A leucine on a strand of a Streptomyces peptidase inhibitor, our target, offers a greasy side chain amid arginines and aromatic rings. Facing it is a helical minibinder of 78 residues.

Target: MLSIAAVSLSIFGVNAASMGAAQAQVPTACTVGVNCPPYSCETGEACLYYNSIENGLNGIFKQHGDIADYRYSATGQALAFQISNYGGEGANQPVKNNAAAVWNRSDHRFGVFYNSSYNCSVACQSIPSLVRVNLNSSLKNNNASGYYY

Starting binder: NSEENERRLRELARLLREVQDRVYPGGRVPSPEQEAMTDRLGMAYAHIVEELPDDPEAQEELRRRLEEALRELDEAAQ

This is the structural model for those sequences.
Amino acid sequence: MLSIAAVSLSIFGVNAASMGAAQAQVPTACTVGVNCPPYSCETGEACLYYNSIENGLNGIFKQHGDIADYRYSATGQALAFQISNYGGEGANQPVKNNAAAVWNRSDHRFGVFYNSSYNCSVACQSIPSLVRVNLNSSLKNNNASGYYY
Amino acid sequence: NSEENERRLRELARLLREVQDRVYPGGRVPSPEQEAMTDRLGMAYAHIVEELPDDPEAQEELRRRLEEALRELDEAAQ
Repeated sequence: MLSIAAVSLSIFGVNAASMGAAQAQVPTACTVGVNCPPYSCETGEACLYYNSIENGLNGIFKQHGDIADYRYSATGQALAFQISNYGGEGANQPVKNNAAAVWNRSDHRFGVFYNSSYNCSVACQSIPSLVRVNLNSSLKNNNASGYYY
Repeated sequence: NSEENERRLRELARLLREVQDRVYPGGRVPSPEQEAMTDRLGMAYAHIVEELPDDPEAQEELRRRLEEALRELDEAAQ
């Protein structure tokens, strides 16, 4: 699943999907099915999906650290869904306000928040470690930030 | 004691990760049956952690289910 020939992939290996500075998956320049594999949710990370579980999940965003605003990475790059092993619906759409499901493959509880900066005043949803669930009706397509507890 | 309880919970998490790794080896979508089984085990784990974190009988039952799932997954991979 991980892209090797394209420099688009996590590198080195390895579970160096370390929690570097809210590093987020960015769109690759590769063509799926030709020169890059589809992305999948890997051990240690929480992943947001464009569609709900019953609608096939499709586009994926692999989160490696806390993200105060799903519009942008810590370095200012726009955050977008990528094609996953489930399919590509939603690929290149912004992550912010477009997620329907979460798979938390991390060792931490993971939170999704209606507002930026982990603000739960309107709504938030806590997802236990190792669980895959749909975002609830308050958070579906209303995800602005997320962090690991 | 609380250390033993935490050890059992960590073991449940370890086994569930092993199930997930076998079902989702990367690059492939697993069968619907394997996904459903894995989701049910994940929800059972979450329930124990959230509602029954000090219940060794519930923990042991889930451990048995996880080990059975791993055996079945390993046999299917033969």

Every structure and binding outcome here is a computed prediction, not a measurement. The binder's first helix lies against that leucine, target Leu130, the following loop reaches target Tyr86 and Trp103, and the second helix meets target Arg132. Each mutant is made from the running best, initially the starting binder.

Problem: Binder Arg17 touches target Asp107 and Leu130, while Asp21 bonds to target Thr43 and Arg105. Binder Val29 meets target Tyr86, and Asp39 pairs with target Arg132. Does changing arginine 17 to asparagine, aspartate 21 to asparagine, valine 29 to phenylalanine and aspartate 39 to tyrosine reduce affinity?

Solution: Yes, predicted affinity falls sharply, and no reliable complex emerges. Losing the salt bridges probably contributes.

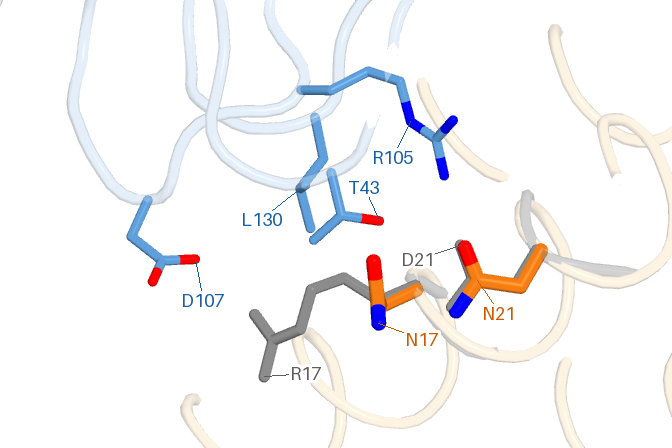
Arginine 17 to asparagine and aspartate 21 to asparagine, overlaid on the earlier pose, with old side chains gray, new ones orange and target Thr43, Arg105, Asp107 and Leu130 blue. Here and below, any dashes link polar atoms that lie close in one sampled model; some don't hold up in repeat predictions, and the text doesn't count them.

Problem: In the first helix, binder Gln20 hydrogen-bonds to the backbone of target Leu130. Does glutamine 20 to isoleucine improve binding?

Solution: Yes, predicted binding improves greatly. Ile20 rests against target Arg105 and Leu130, suggesting that covering their hydrocarbon portions is worth more than the hydrogen bond. This becomes the running best.

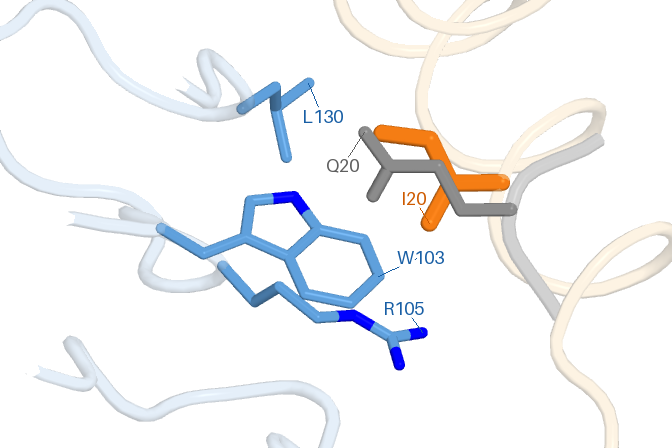
Glutamine 20 to isoleucine, beside target Trp103, Arg105 and Leu130.

Problem: Binder Leu16 touches target Leu130, Tyr24 meets target Trp103, and the loop glycines graze target Ser40 and Asn85. Is it correct that changing leucine 16 to valine, tyrosine 24 to glutamine, glycine 26 to serine and glycine 27 to histidine beats the running best?

Solution: Incorrect; it is predicted to underperform badly. Binder Val16 and Gln24 keep those partners and Ser26 makes a backbone hydrogen bond with target Ser40, but the binder sits differently. Losing a ring and flexible glycines may reshape the loop.

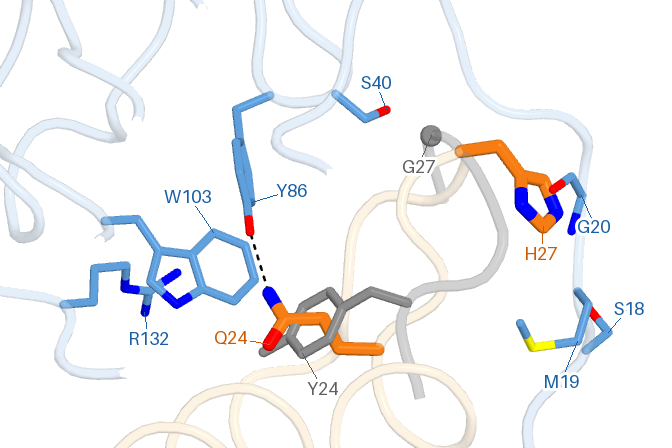
Tyrosine 24 to glutamine and glycine 27 to histidine, near target Ser40 and Trp103, with the old binder superimposed.

Problem: Binder Gln59, in the third helix, has no lasting target contact. Glutamine 59 to methionine would impair recognition. True?

Solution: Not true; modelled recognition stays steady. Methionine finds no partner either, which probably explains why, and it is not kept.

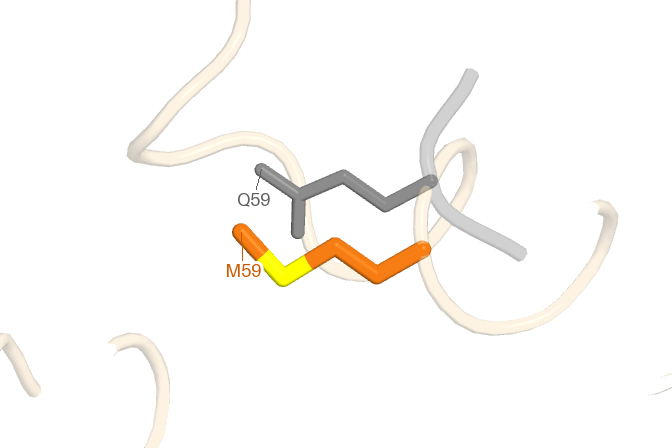
Glutamine 59 to methionine, with no target residue close enough to draw.

Problem: Binder Arg17 pairs with target Asp107 and Tyr24 meets target Trp103, while Gly27 and Tyr45 only brush the target. Does changing arginine 17 to histidine, tyrosine 24 to alanine, glycine 27 to asparagine and tyrosine 45 to leucine strengthen binding?

Solution: No, computed binding gets much weaker, with no dependable placement. Removing both a salt bridge and aromatic packing is a plausible cause.

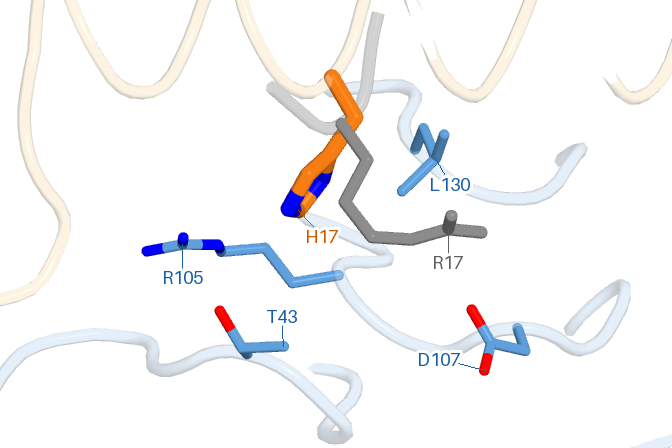
Arginine 17 to histidine, overlaid on the earlier pose near target Asp107 and Leu130.

Problem: Binder Glu35 bonds to target Tyr86 and Arg132, Gly27 and Val29 lie by target Asn85, and Arg17 holds target Asp107. Does changing arginine 17 to phenylalanine, glycine 27 to glutamine, valine 29 to serine and glutamate 35 to leucine reduce affinity?

Solution: Yes, expected affinity drops steeply, and the binder's position is uncertain. Leucine cannot reproduce glutamate's polar bonds, though any of these replacements may contribute.

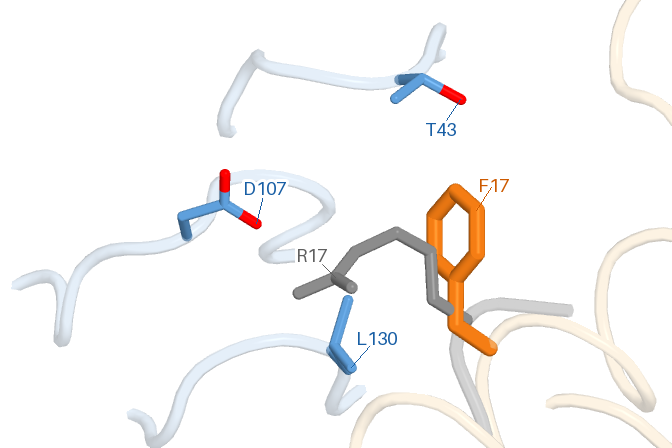
Arginine 17 to phenylalanine, overlaid on the earlier pose near target Thr43, Asp107 and Leu130.

Problem: In the loop, binder Tyr24 leans on target Trp103. Does tyrosine 24 to phenylalanine improve binding?

Solution: No, it makes predicted binding worse. The ring still meets Trp103, and nearby contacts shift, some forming while binder Val29 leaves target Asn85. The hydroxyl seems useful, but the contacts do not clearly say why.

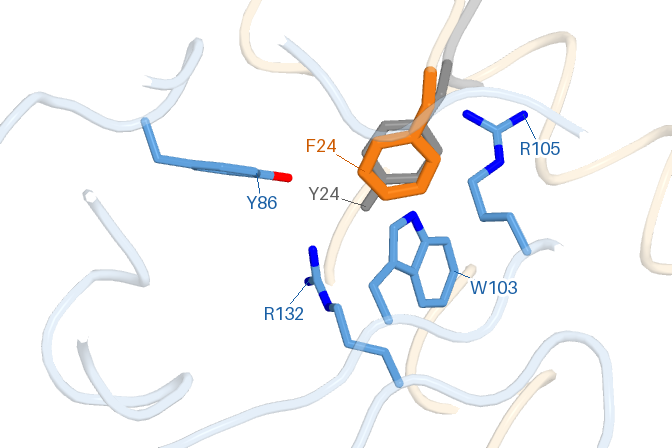
Tyrosine 24 to phenylalanine, among target Tyr86, Trp103, Arg105 and Arg132.

Problem: Binder Ile20 covers target Arg105 and Leu130. Is it correct that the isoleucine 20 to glutamate mutant outperforms the running best?

Solution: Incorrect; it fares far worse in prediction, without a credible complex. Despite the nearby arginine, burying a charge against leucine is probably too costly.

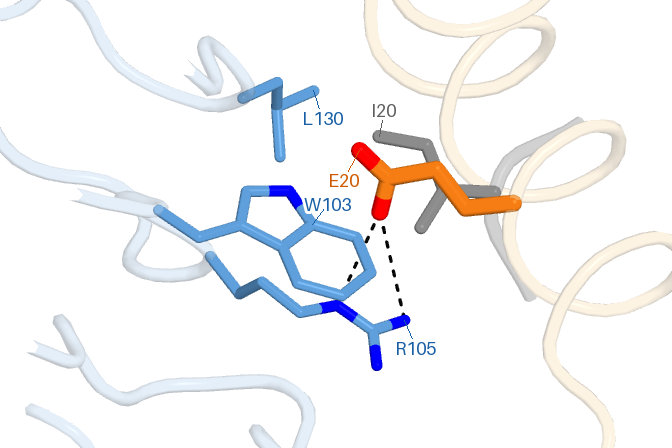
Isoleucine 20 to glutamate, beside target Trp103, Arg105 and Leu130.

Problem: From the second helix, binder Glu35 hydrogen-bonds to target Tyr86 and forms a salt bridge with target Arg132. Glutamate 35 to valine would impair recognition. True?

Solution: True, modelled recognition is severely impaired. Valine scarcely reaches Arg132, and binder Val29 loses target Asn85 and Tyr86. The long acidic side chain apparently helps seat the neighboring loop too.

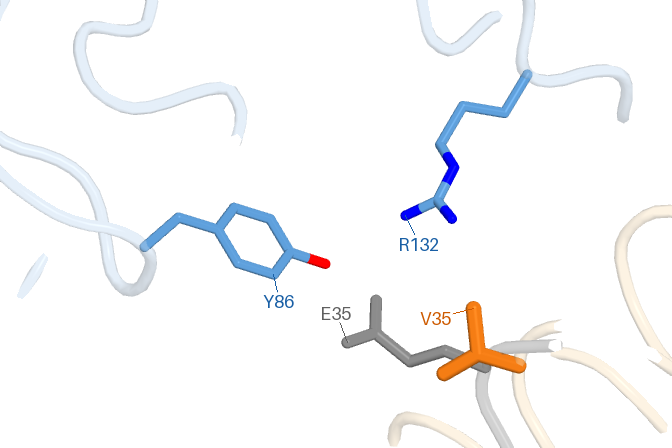
Glutamate 35 to valine, facing target Tyr86 and Arg132.

Problem: Binder Ala13 grazes target Leu130, Tyr24 meets target Trp103, and Glu35 and Glu50 pair with target Arg132 and Arg109, respectively. Does changing alanine 13 to lysine, tyrosine 24 to phenylalanine, glutamate 35 to glutamine and glutamate 50 to methionine strengthen binding?

Solution: No, predicted binding gets far weaker. Lys13 hydrogen-bonds to target Asp107 and Ser129, and Gln35 to target Arg132, but these seemingly cannot repay the lost salt bridges and hold on target Tyr86.

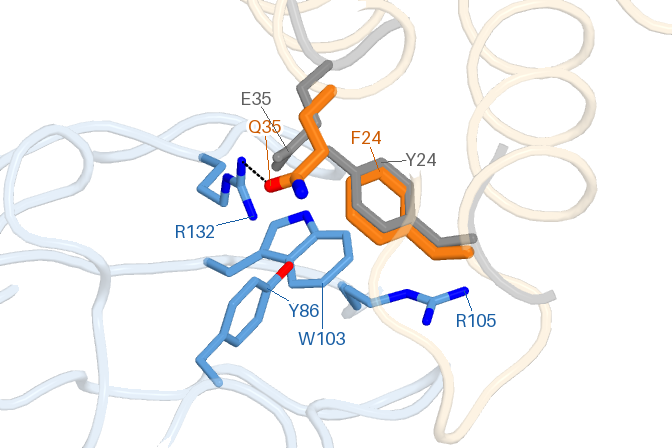
Tyrosine 24 to phenylalanine and glutamate 35 to glutamine, near target Tyr86, Trp103 and Arg132.

Problem: In the loop, binder Val29 nestles against target Asn85 and Tyr86. Does valine 29 to glutamate reduce affinity?

Solution: Yes, computed affinity decreases. Glutamate only skims Asn85 and leaves Tyr86, whose ring likely prefers a nonpolar neighbor.

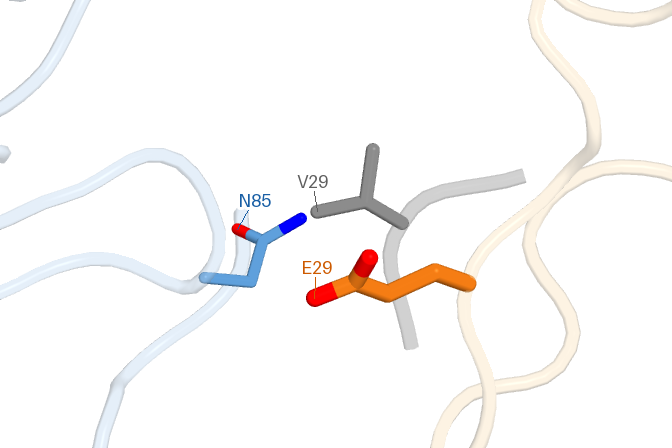
Valine 29 to glutamate, near target Asn85, with the old binder superimposed.

Problem: In the first helix, binder Leu16 touches target Leu130. Does leucine 16 to tryptophan improve binding?

Solution: No, the prediction is roughly neutral, so leucine stays. Tryptophan adds contact with target Val131 and a hydrogen bond to target Ser129's backbone. However, binder Ile20 and Asp21 lose target Arg105, and Asp21 also loses target Thr43, so the changes may cancel.

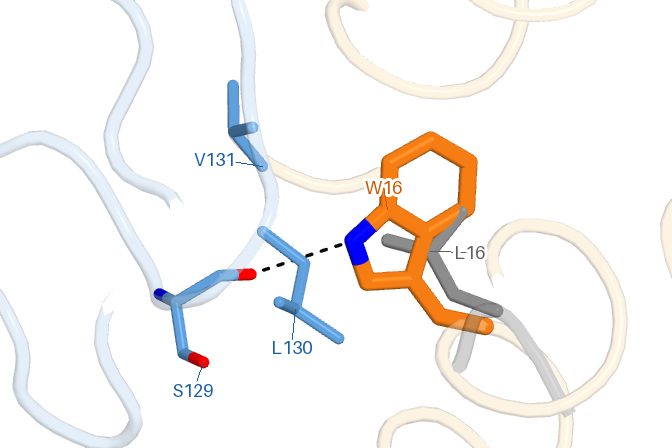
Leucine 16 to tryptophan, by target Ser129, Leu130 and Val131, with the old binder superimposed.

Problem: Binder Arg17 and Ile20 touch target Leu130, Val29 meets target Tyr86, and Ala46 meets target Pro128. Is it correct that changing arginine 17 to valine, isoleucine 20 to glycine, valine 29 to leucine and alanine 46 to glutamine beats the running best?

Solution: Incorrect; predicted performance is much poorer, with no convincing arrangement. Glycine may leave a gap and loosen the helix, and glutamine may crowd the proline, but neither is tested alone.

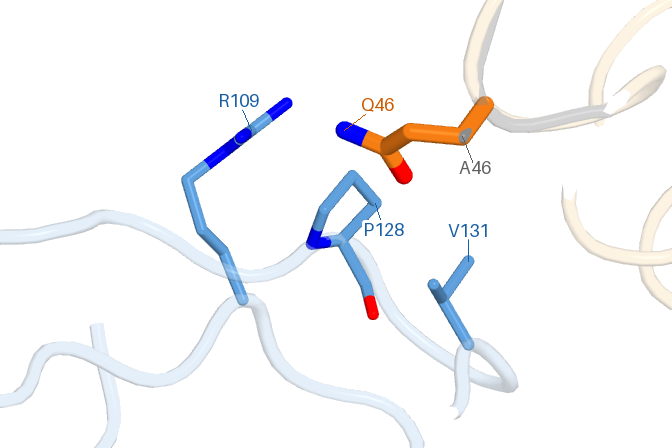
Alanine 46 to glutamine, overlaid on the earlier pose near target Arg109, Pro128 and Val131.

Problem: Binder Tyr24 meets target Trp103 and Met43 meets target Val133, while binder Asn5 and Pro53 lack steady partners. Changing asparagine 5 to alanine, tyrosine 24 to valine, methionine 43 to leucine and proline 53 to glycine would impair recognition. True?

Solution: True, expected recognition suffers greatly, and no trustworthy complex appears. The lost aromatic ring is one suspect, since even a milder replacement there hurts.

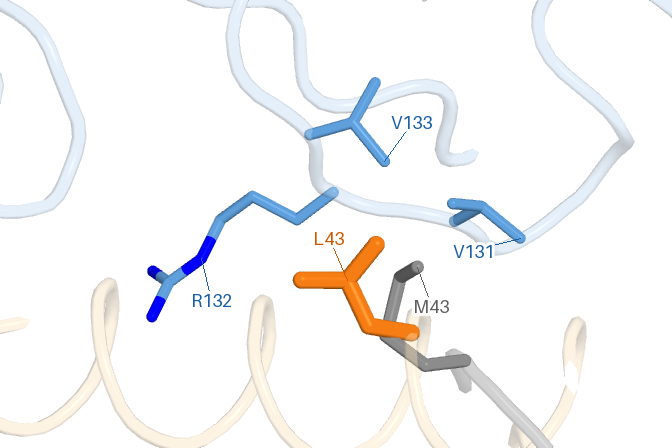
Methionine 43 to leucine, overlaid on the earlier pose near target Val131, Arg132 and Val133.

Problem: Binder Ala13 grazes target Leu130, Arg17 holds target Asp107 and Leu130, Met43 meets target Val133, and Glu68 has no steady partner. Does changing alanine 13 to lysine, arginine 17 to isoleucine, methionine 43 to phenylalanine and glutamate 68 to glutamine strengthen binding?

Solution: Yes, predicted binding strengthens, and all four replacements enter the running best. Phe43 spans target Val131 and Val133, Ile17 keeps target Leu130, and binder Ile20 gains target Trp103. Binder Lys13 and Gln68 make little or no contact. Broader nonpolar packing may outweigh the lost salt bridge, though no single replacement can claim the credit.

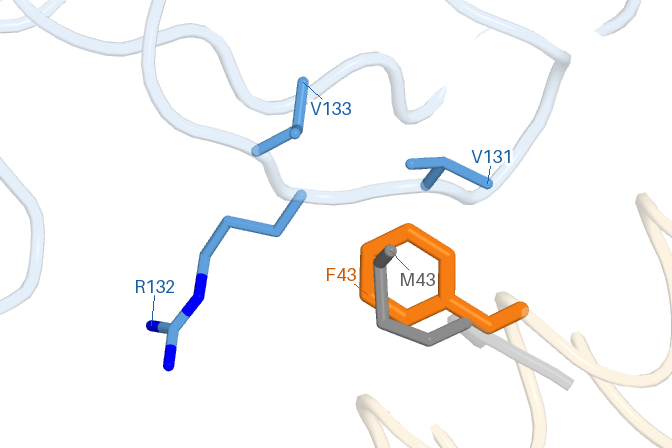
Methionine 43 to phenylalanine, beside target Val131, Arg132 and Val133.

Problem: Binder Ile20 touches target Trp103, Arg105 and Leu130, and Tyr24 shares that tryptophan. Binder Arg28 grazes target Asn85, and Glu50 pairs with target Arg109. Does changing isoleucine 20 to leucine, tyrosine 24 to phenylalanine, arginine 28 to serine and glutamate 50 to tyrosine reduce affinity?

Solution: Yes, modelled affinity decreases. Leu20 retains only target Leu130, and Tyr50 trades the salt bridge for packing. Phe24 keeps its partner, while a backbone bond to target Asn85 moves from binder Gly27 to Ser28. A poorer fit, the lost charge or the missing hydroxyl could each contribute.

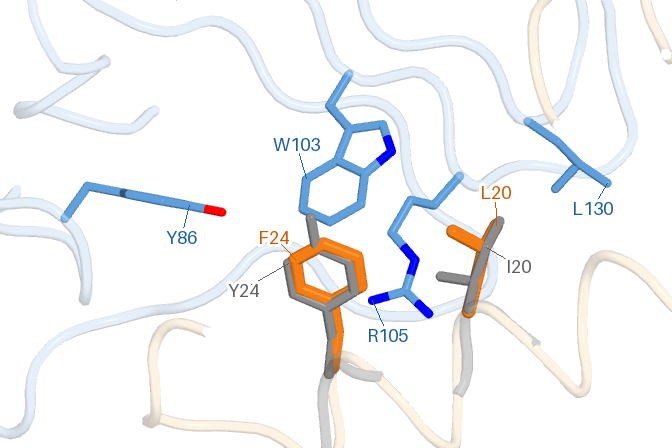
Isoleucine 20 to leucine and tyrosine 24 to phenylalanine, near target Trp103, Arg105 and Leu130, with the old binder superimposed.

The best design overall, predicted to bind far better than the start, combines glutamine 20 to isoleucine with alanine 13 to lysine, arginine 17 to isoleucine, methionine 43 to phenylalanine and glutamate 68 to glutamine.

Final binder: NSEENERRLRELKRLLIEVIDRVYPGGRVPSPEQEAMTDRLGFAYAHIVEELPDDPEAQEELRRRLEQALRELDEAAQ

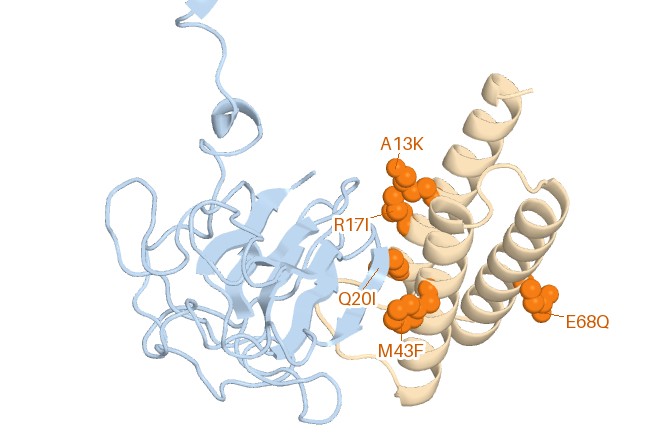
The final complex, with the target pale blue, the binder pale orange and side chains that differ from the start as orange spheres.

What, then, does this target want? The predictions favor a nonpolar center, with binder Leu16, Ile17 and especially Ile20 around target Leu130. Binder Phe43 extends it over target Val131 and Val133, though its support comes only from a combined mutant. In the binder's loop, they favor tyrosine at 24 against target Trp103 and a compact valine at 29 against target Tyr86.

Around that center, the favored design sets binder acids against target arginines: Asp21 with Arg105, Glu35 and Asp39 with Arg132, and Glu50 with Arg109, although only Glu35 is tested alone. The predictions argue against an acid at binder position 20 or 29, a short nonpolar residue at 35, and trimming Tyr24, even by its hydroxyl.